Q: The target is a DUF4286 family protein from Bacteroidota: MYLYNITYLVSHDIEQDWMRWMKELHVPEMLSTELFTHYRIMRLIEVDQTEGITYAFQFYIEKSVDYKKYISDFAPALRQKAIEKWGDQVVAFRTLMETVQ

The starting nanobody, numbered sequentially along its chain, is: AVQLQASGGGFVQPGGSLRLSCAASGFSFKRGILGWFRQAPGKEREFVSYIRGAFDITYYADSVKGRFTISRDNSKNTVYLQMNSLRAEDTATYYCAKLLDPDYPDSDDGNNYWGQGTQVTVSS

Predicted structure:
Amino acid sequence: MYLYNITYLVSHDIEQDWMRWMKELHVPEMLSTELFTHYRIMRLIEVDQTEGITYAFQFYIEKSVDYKKYISDFAPALRQKAIEKWGDQVVAFRTLMETVQ
Amino acid sequence: AVQLQASGGGFVQPGGSLRLSCAASGFSFKRGILGWFRQAPGKEREFVSYIRGAFDITYYADSVKGRFTISRDNSKNTVYLQMNSLRAEDTATYYCAKLLDPDYPDSDDGNNYWGQGTQVTVSS
């Protein structure tokens, strides 16, 4: 089992519109690839919020080949759509994790 | 408007050191991702290092790891590249860049903003 975690720092100015867009458009498009089993949304607390709100979108992946297929076949276009809409008002940091226990 | 001004280049002997500076404006420096690229004559521009303003996460190309250190000063909106143990192959024009999404796997292009370069020449 793998966890594809995307940490987003989202400008306060766009946060509500961005979250709606994530839930209604972007995440559904990611899930439509059928490479993720499910996902969770977490908000980081006790962190510096001067520049915005920090969310972790945690996408669960059963096999490492599914991750590689997402990155090679789908991620470029999906990430470009997000960049075109939000520019630098959202920054993302991505980590891939595997289950240890 | 995004503005990036690199400075601190020069001539140095092998084994020497230089410190590059990049003054930045026109975006949130604390949220921004800033980095260094270099281009030798006749070669493609290559990644050197970046630093994420959020969380202070740093990345280095394998060719410079252990020799170069990227850092930032939020009070001056400035990113630094400390280059130690310089080698002839480090000779290049060094560019400061604002990166939008450096985890983007297939692109060295389109979404970055580039400053003017500063020349580093390492020769005996």
């Amino acid at each position: 089992m793998y966890l594809y975690n995307i940490t987003y720092l989202v400008s306060h100015d766009i946060e509500q519109d961005w979250m709606r867009w994530m839930k209604e458009l972007h995440v559904p498009e990611m899930l439509s690839t059928e490479l993720f089993t499910h996902y969770r949304i977490m908000r980081l607390i006790e962190v510096d919020q001067t520049e915005g709100i920090t969310y972790a979108f945690q996408f669960y992946i059963e096999k490492s080949v599914d991750y590689k297929k997402y990155i090679s076949d789908f991620a470029p276009a999906l990430r470009q759509k997000a960049i075109e809409k939000w520019g630098d008002q959202v920054v993302a940091f991505r980590t891939l994790m595997e289950t240890v226990q | 408007a995004v503005q990036l001004q690199a400075s601190g280049g020069g001539f140095v002997q092998p084994g020497g050191s230089l410190r590059l500076s990049c003054a930045a404006s026109g975006f949130s420096f604390k949220r921004g991702i800033l980095g260094w690229f270099r281009q030798a004559p006749g070669k493609e521009r290559e990644f050197v290092s970046y630093i994420r303003g959020a969380f202070d996460i740093t990345y280095y190309a394998d060719s410079v790891k252990g020799r170069f250190t990227i850092s930032r000063d939020n009070s001056k909106n400035t990113v630094y590249l400390q280059m130690n143990s310089l080698r002839a192959e480090d000779t290049a024009t060094y560019y400061c860049a604002k990166l939008l999404d450096p985890d983007y796997p297939d692109s060295d292009d389109g979404n970055n903003y580039w400053g003017q370069g500063t020349q580093v020449t390492v020769s005996s």

A: All structures and outcomes here come from computational prediction, not from measurement.

Q: What comes of swapping the binder's D to R at position 103 and Y to K at position 104?

A: Computed binding goes down sharply. In the parent, these CDR3 residues meet two target arginines: D103 forms a salt bridge and a backbone hydrogen bond with R94, and Y104 rests against R79. The variant has no reliable placement. Adding two positive charges there probably causes repulsion, though neither swap is tested alone.

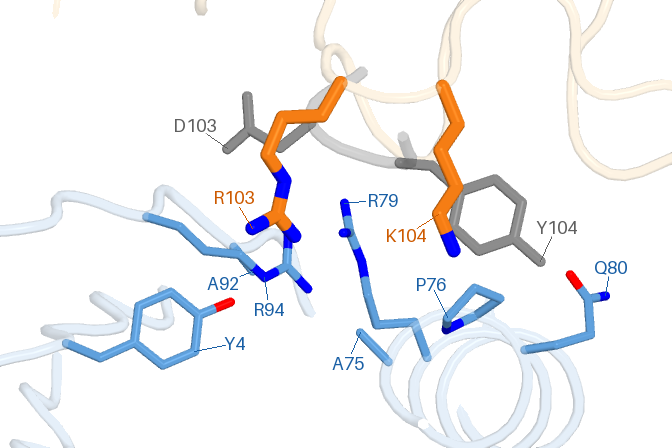
D to R at position 103 and Y to K at position 104, with old side chains gray, new ones orange, and target residues, including R79 and R94, blue. The close-ups each come from a single predicted structure, whose polar contacts are dashed; some don't hold up in repeat predictions, and the text doesn't count them.

Q: How about S to Y at position 28, R to G at position 31 and D to H at position 101?

A: This is a much poorer predicted binder, with an uncertain pose. The parent's S28 hydrogen-bonds to target E51, while its R31 pairs with that glutamate and lies against target L9, Q89 and V91. Binder D101 pairs with target R79 and R94. Removing charge partners from both patches could explain the drop.

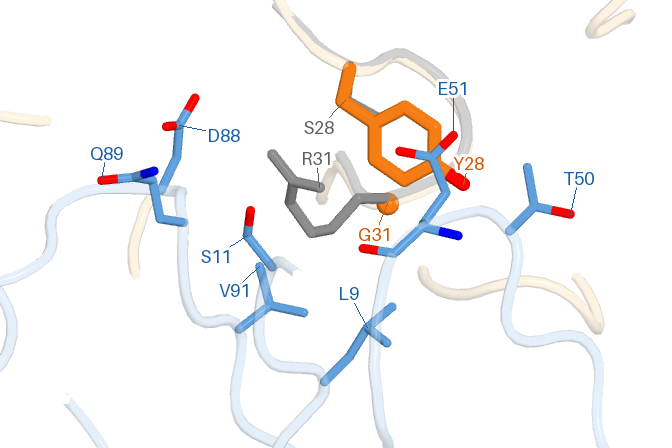
R to G at position 31 and S to Y at position 28, with target L9, E51, D88 and V91.

Q: And F to I at position 27, L to I at position 100 and N to G at position 111?

A: Predicted affinity decreases greatly. In the parent, F27 grazes target D88, L100 sits against target I83 and D88, and N111 touches I83 while hydrogen-bonding to target Q80. Glycine cannot supply those side-chain contacts, but without a dependable pose the blame stays shared.

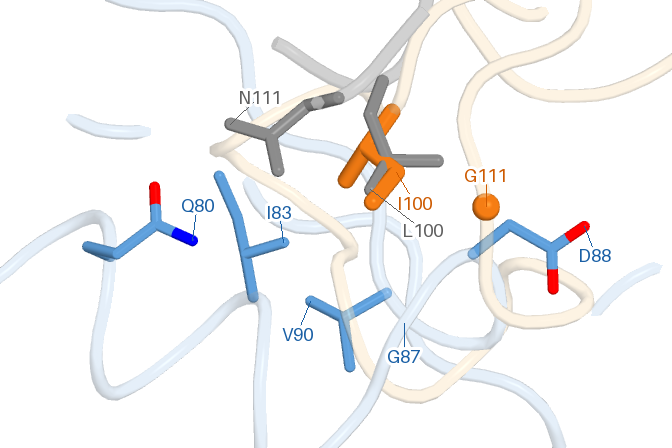
L to I at position 100 and N to G at position 111, with target Q80, I83 and D88.

Q: What does R to I at position 52 do alone?

A: It gives a better predicted binder, which becomes the parent. The CDR2 arginine lies against target F93 and hydrogen-bonds to the backbone of target A92. Isoleucine only brushes target V91 and F93, but binder I33 now meets V91, and binder D101 meets target I83. A compact nonpolar residue seems to suit this hydrophobic strand, outweighing the hydrogen bonds lost here and at binder D103.

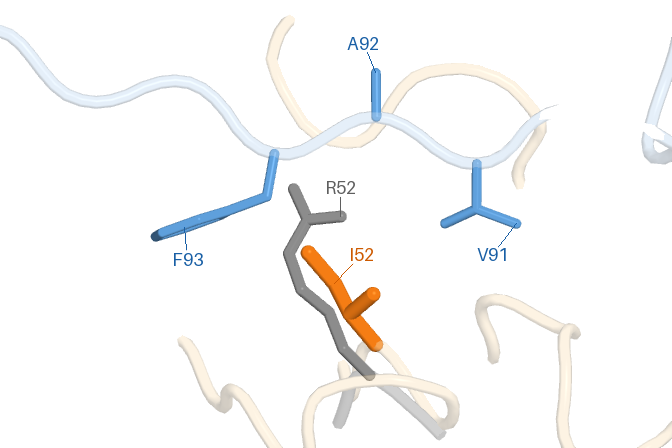
R to I at position 52, with target V91, A92 and F93.

Q: What about F to I at position 29, I to V at position 57 and G to A at position 110?

A: Computed binding holds roughly level, so the parent stays. Valine touches target F93 as isoleucine does, and the other two positions make no lasting contact. Nearby polar contacts are traded: binder S28 and R31 lose links to target E51, while binder K30 and R31 gain links to target D48 and S11, respectively.

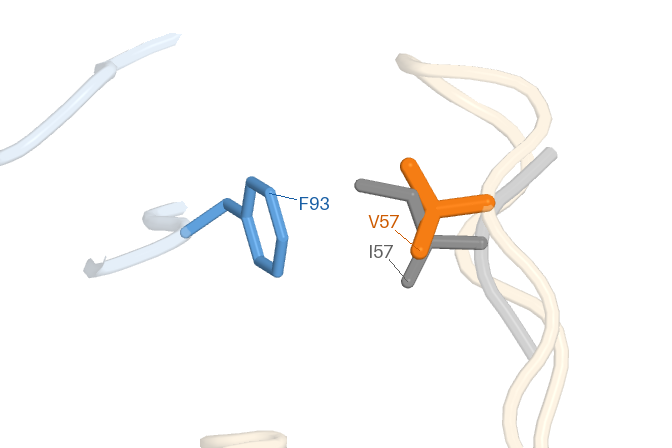
I to V at position 57, beside target F93.

Q: How does F to K at position 27 fare?

A: It is predicted to bind far more weakly, and cannot be placed with confidence. Binder F27 hardly reaches target D88, so its contacts do not explain this. The ring may instead support the shape of CDR1.

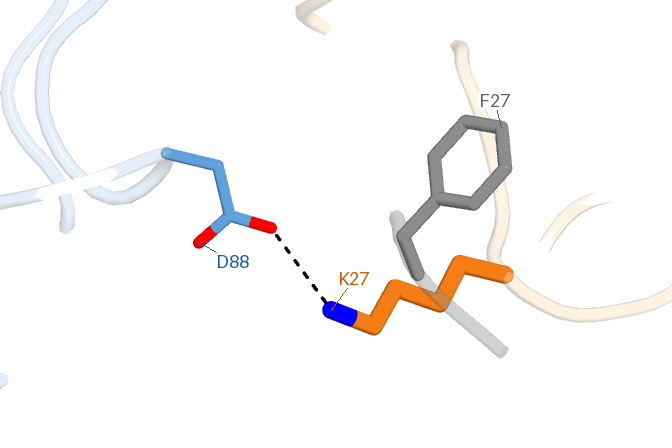
F to K at position 27, near target D88.

Q: Suppose the swaps are S to R at position 28, K to H at position 30 and I to F at position 57?

A: Predicted affinity decreases. The parent's S28 and K30 contact target E51, and its I57 leans on target F93. Bulkier residues at 28 and 57 might fit badly, but the new pose is too uncertain to tell.

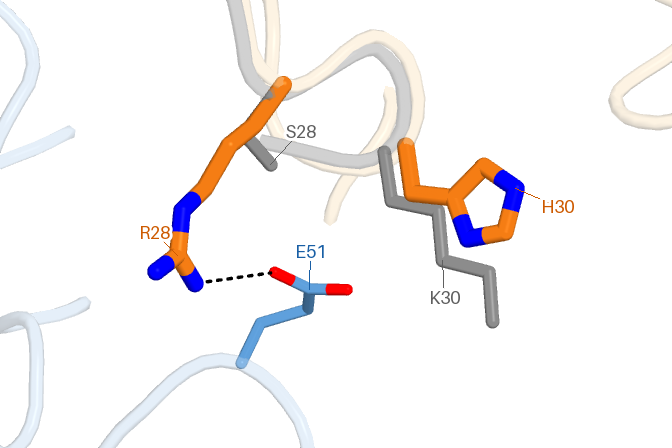
K to H at position 30 and S to R at position 28, with target E51.

Q: What follows from K to R at position 30, D to S at position 106 and D to N at position 108?

A: Computed binding goes up, and all three swaps carry forward. Arginine rests against target E51 as lysine does, while 106 and 108 have no stable contact before or after. Shedding two negative charges may help, but the contacts single out no cause.

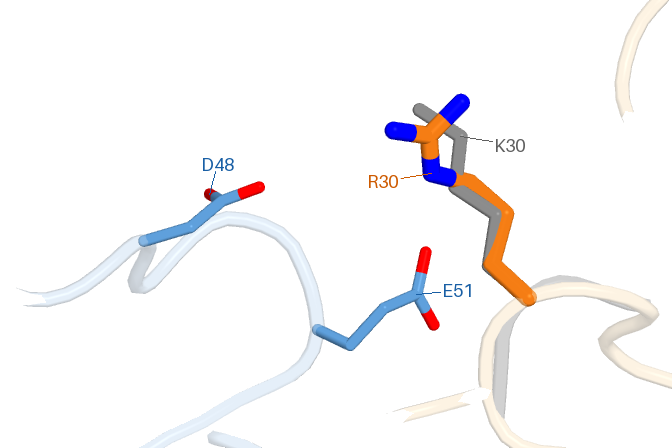
K to R at position 30, with target D48 and E51.

Q: And G to A at position 32 with N to I at position 112?

A: The pair is predicted to bind far more tightly, making this the new parent. Neither position holds a target contact in either design. Elsewhere, binder A54 gains contact with target L9, and binder D103 loses its packing against target R94. The swaps may settle the loops, since alanine restricts the backbone more than glycine, but neither can be credited separately.

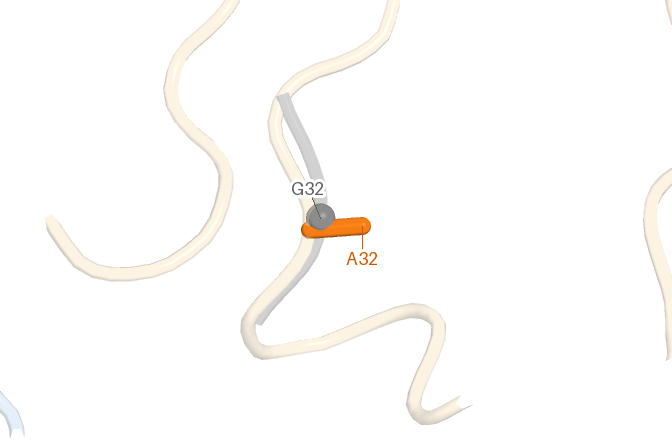
G to A at position 32, with no target residue near enough to draw.

Q: What happens with F to H at position 55?

A: Computed binding goes down steeply. Phenylalanine covers target T7, L9 and F93, whereas histidine turns to target V47 and T54, hydrogen-bonding to the latter. Binder A54, K98 and L100 also lose packing contacts. A new hydrogen bond apparently cannot replace a nonpolar ring on these strands.

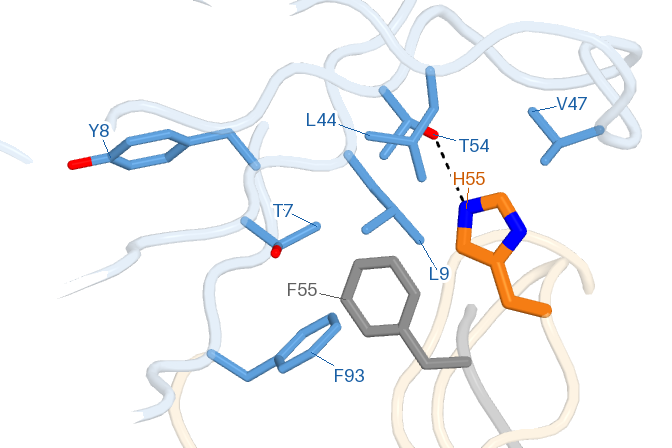
F to H at position 55, with target T7, L9, V47, T54 and F93.

Q: How about I to E at position 57 and D to R at position 101?

A: The result is a far poorer predicted binder with no trustworthy pose. The parent's I57 touches target F93, and its D101 forms a salt bridge with target R94. Either swap could hurt: one puts a charge against an aromatic ring, and the other sets arginine against arginine.

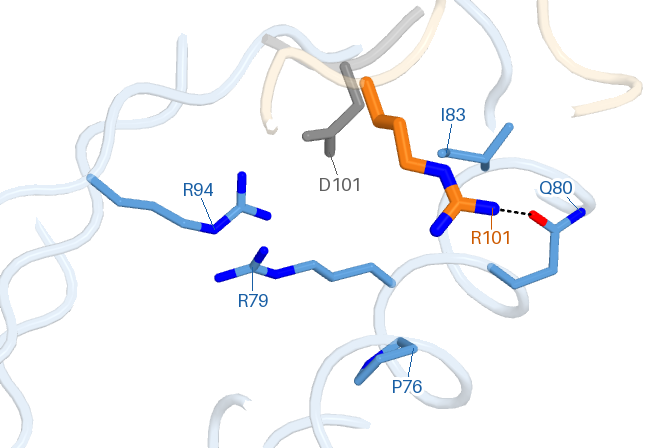
D to R at position 101, with target R79, I83 and R94.

Q: What about D to S at position 109?

A: Predicted affinity is essentially unchanged, and the swap is not kept. Neither residue engages the target steadily, so this charge seems dispensable.

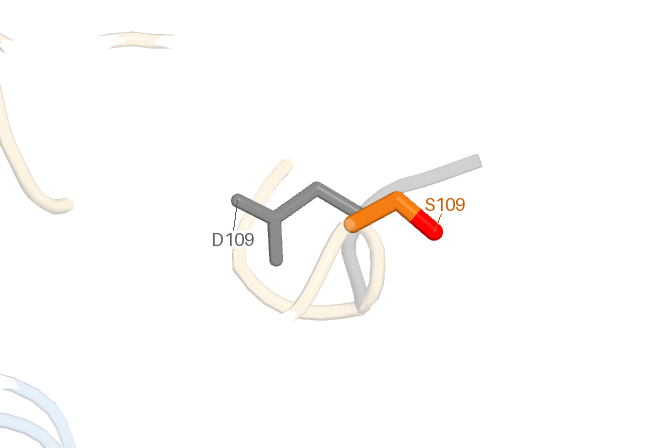
D to S at position 109, with no target residue close enough to show.

Q: What does a round with R to M at position 30 and P to H at position 102 give?

A: It gives a poorer predicted binder. Methionine stays against target E51 but lacks arginine's salt bridge to target D48. Histidine makes more contact than proline, reaching target F93 and hydrogen-bonding to the backbone of target R94. Losing the charge or proline's rigidity may outweigh those gains.

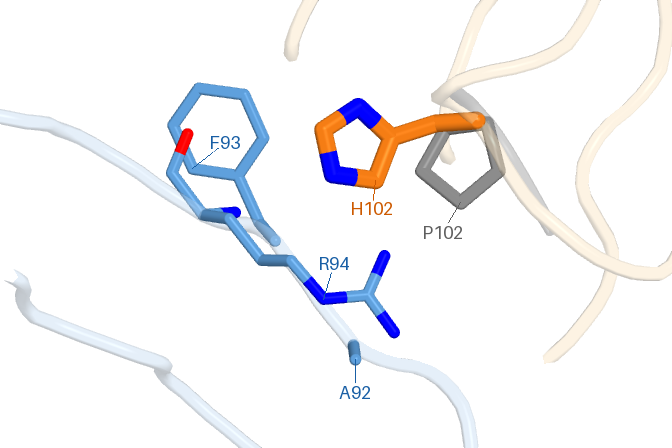
P to H at position 102, with target A92, F93 and R94.

Q: And R to N at position 30, I to V at position 52 and N to T at position 111?

A: Predicted affinity decreases markedly. Position 30 loses its salt bridge to target D48, and 111 its hydrogen bond to target Q80, although valine still meets target F93. The binder shifts, separating its F55 from target L9 and breaking the salt bridge from its R31 to target E51. The damage appears spread across the interface.

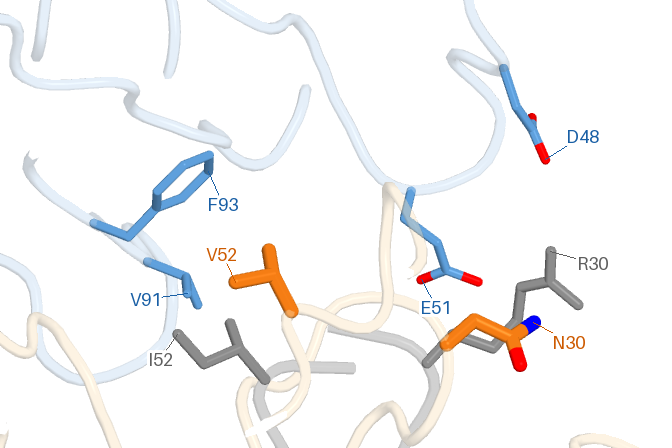
I to V at position 52 and R to N at position 30, with target D48, E51, V91 and F93.

Q: What if the only swap is R to K at position 30?

A: Computed binding stays about the same, and the parent keeps arginine. Lysine still lies against target E51 without bridging to target D48. That suggests the bridge matters little, and that arginine alone is unlikely to explain the gain in the round that introduces it.

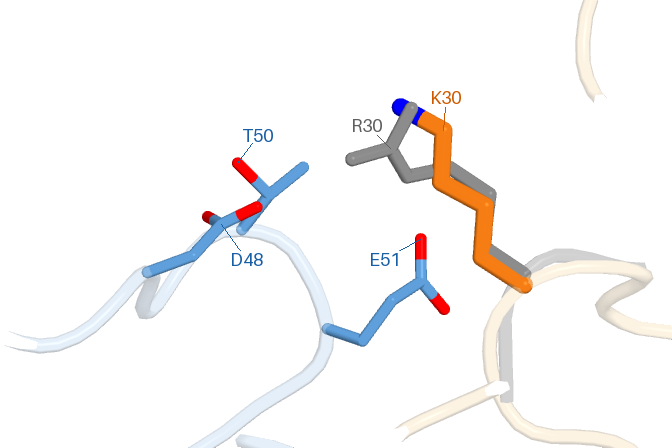
R to K at position 30, with target D48, T50 and E51.

Q: How do S to T at position 28, R to E at position 30 and F to L at position 55 fare?

A: This variant is predicted to bind more weakly. Threonine loses serine's hydrogen bond to target E51, and glutamate brings a like charge beside that same residue. Leucine keeps target L9 but gives up target T7 and F93. Both repulsion and reduced coverage plausibly contribute.

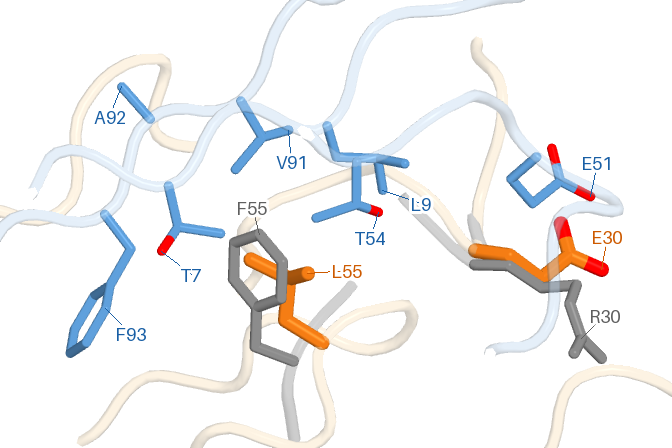
F to L at position 55 and R to E at position 30, with target T7, L9, E51 and F93.

Q: What about S to P at position 107 and D to N at position 109?

A: Predicted affinity barely moves, so the parent stands. Neither position has a steady target partner. Binder D101 switches its salt bridge from target R94 to R79, and binder D103 loses its own to R79, suggesting some freedom in how these charges pair.

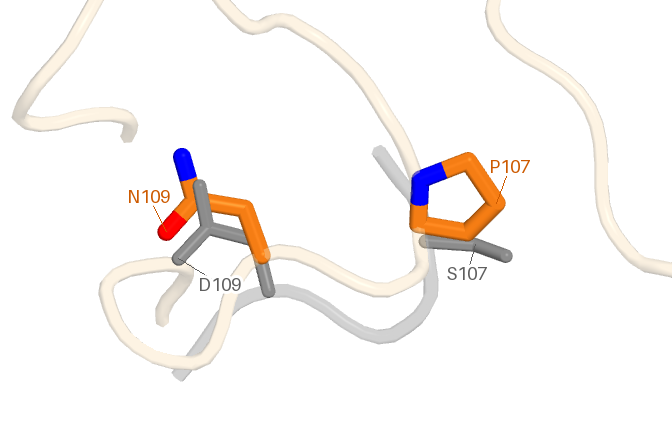
S to P at position 107 and D to N at position 109, with no target residue in range.

Q: And Y to D at position 104 with P to T at position 105?

A: Computed binding goes up, and both swaps are kept. Neither position has a persistent target contact in this parent or the variant. Binder F55 gains target Y8 and V91, while binder D101 leaves target I83 and binder D103 leaves target R79. The benefit may be indirect, through better seating of F55.

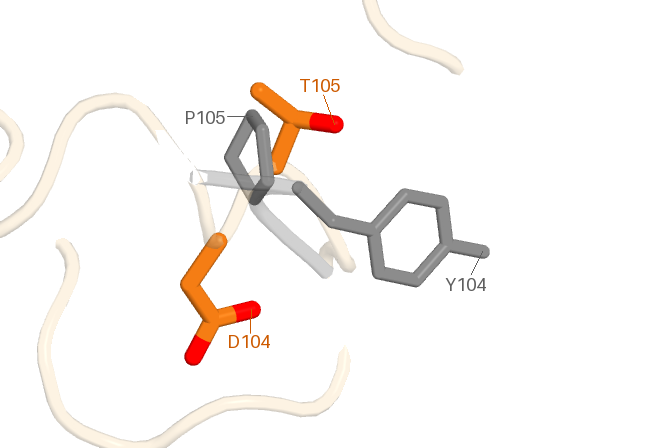
Y to D at position 104 and P to T at position 105, with no target residue near enough to appear.

Q: Which design comes out best overall?

A: That newest parent, a far better predicted binder than the start, with a confidently modelled interface. It carries R30, A32, I52, D104, T105, S106, N108 and I112: AVQLQASGGGFVQPGGSLRLSCAASGFSFRRAILGWFRQAPGKEREFVSYIIGAFDITYYADSVKGRFTISRDNSKNTVYLQMNSLRAEDTATYYCAKLLDPDDTSSNDGNIYWGQGTQVTVSS

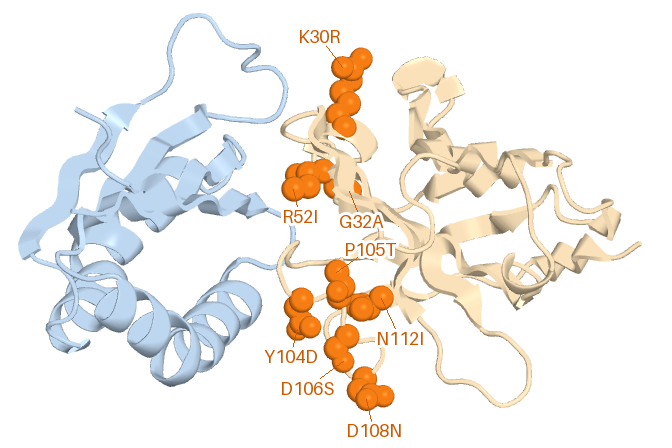
The whole final complex, with the target pale blue, the binder pale orange and side chains that differ from the start as orange spheres.

Q: What does this target want from a binder?

A: The predictions favor nonpolar cover over the target's strands around L9, V91 and F93, supplied by binder I33, I52, A54, I57 and especially the ring of F55. Around that, they favor matched charges: binder R31 with target E51, binder K98 with target D88, and binder D101 and D103 with target R94. Binder S28 and N111 add hydrogen bonds to target E51 and Q80, while binder L100 covers target I83. Residues with little or no contact count too, so the predictions favor keeping binder F27 and the A32 and I112 pair.

They disfavor histidine at 55, arginine at 52 and lysine at 27. From combined swaps, and so less certainly, they also argue against positive charges facing the target's arginines, acidic residues beside its E51 or F93, and shortening binder R31 or N111.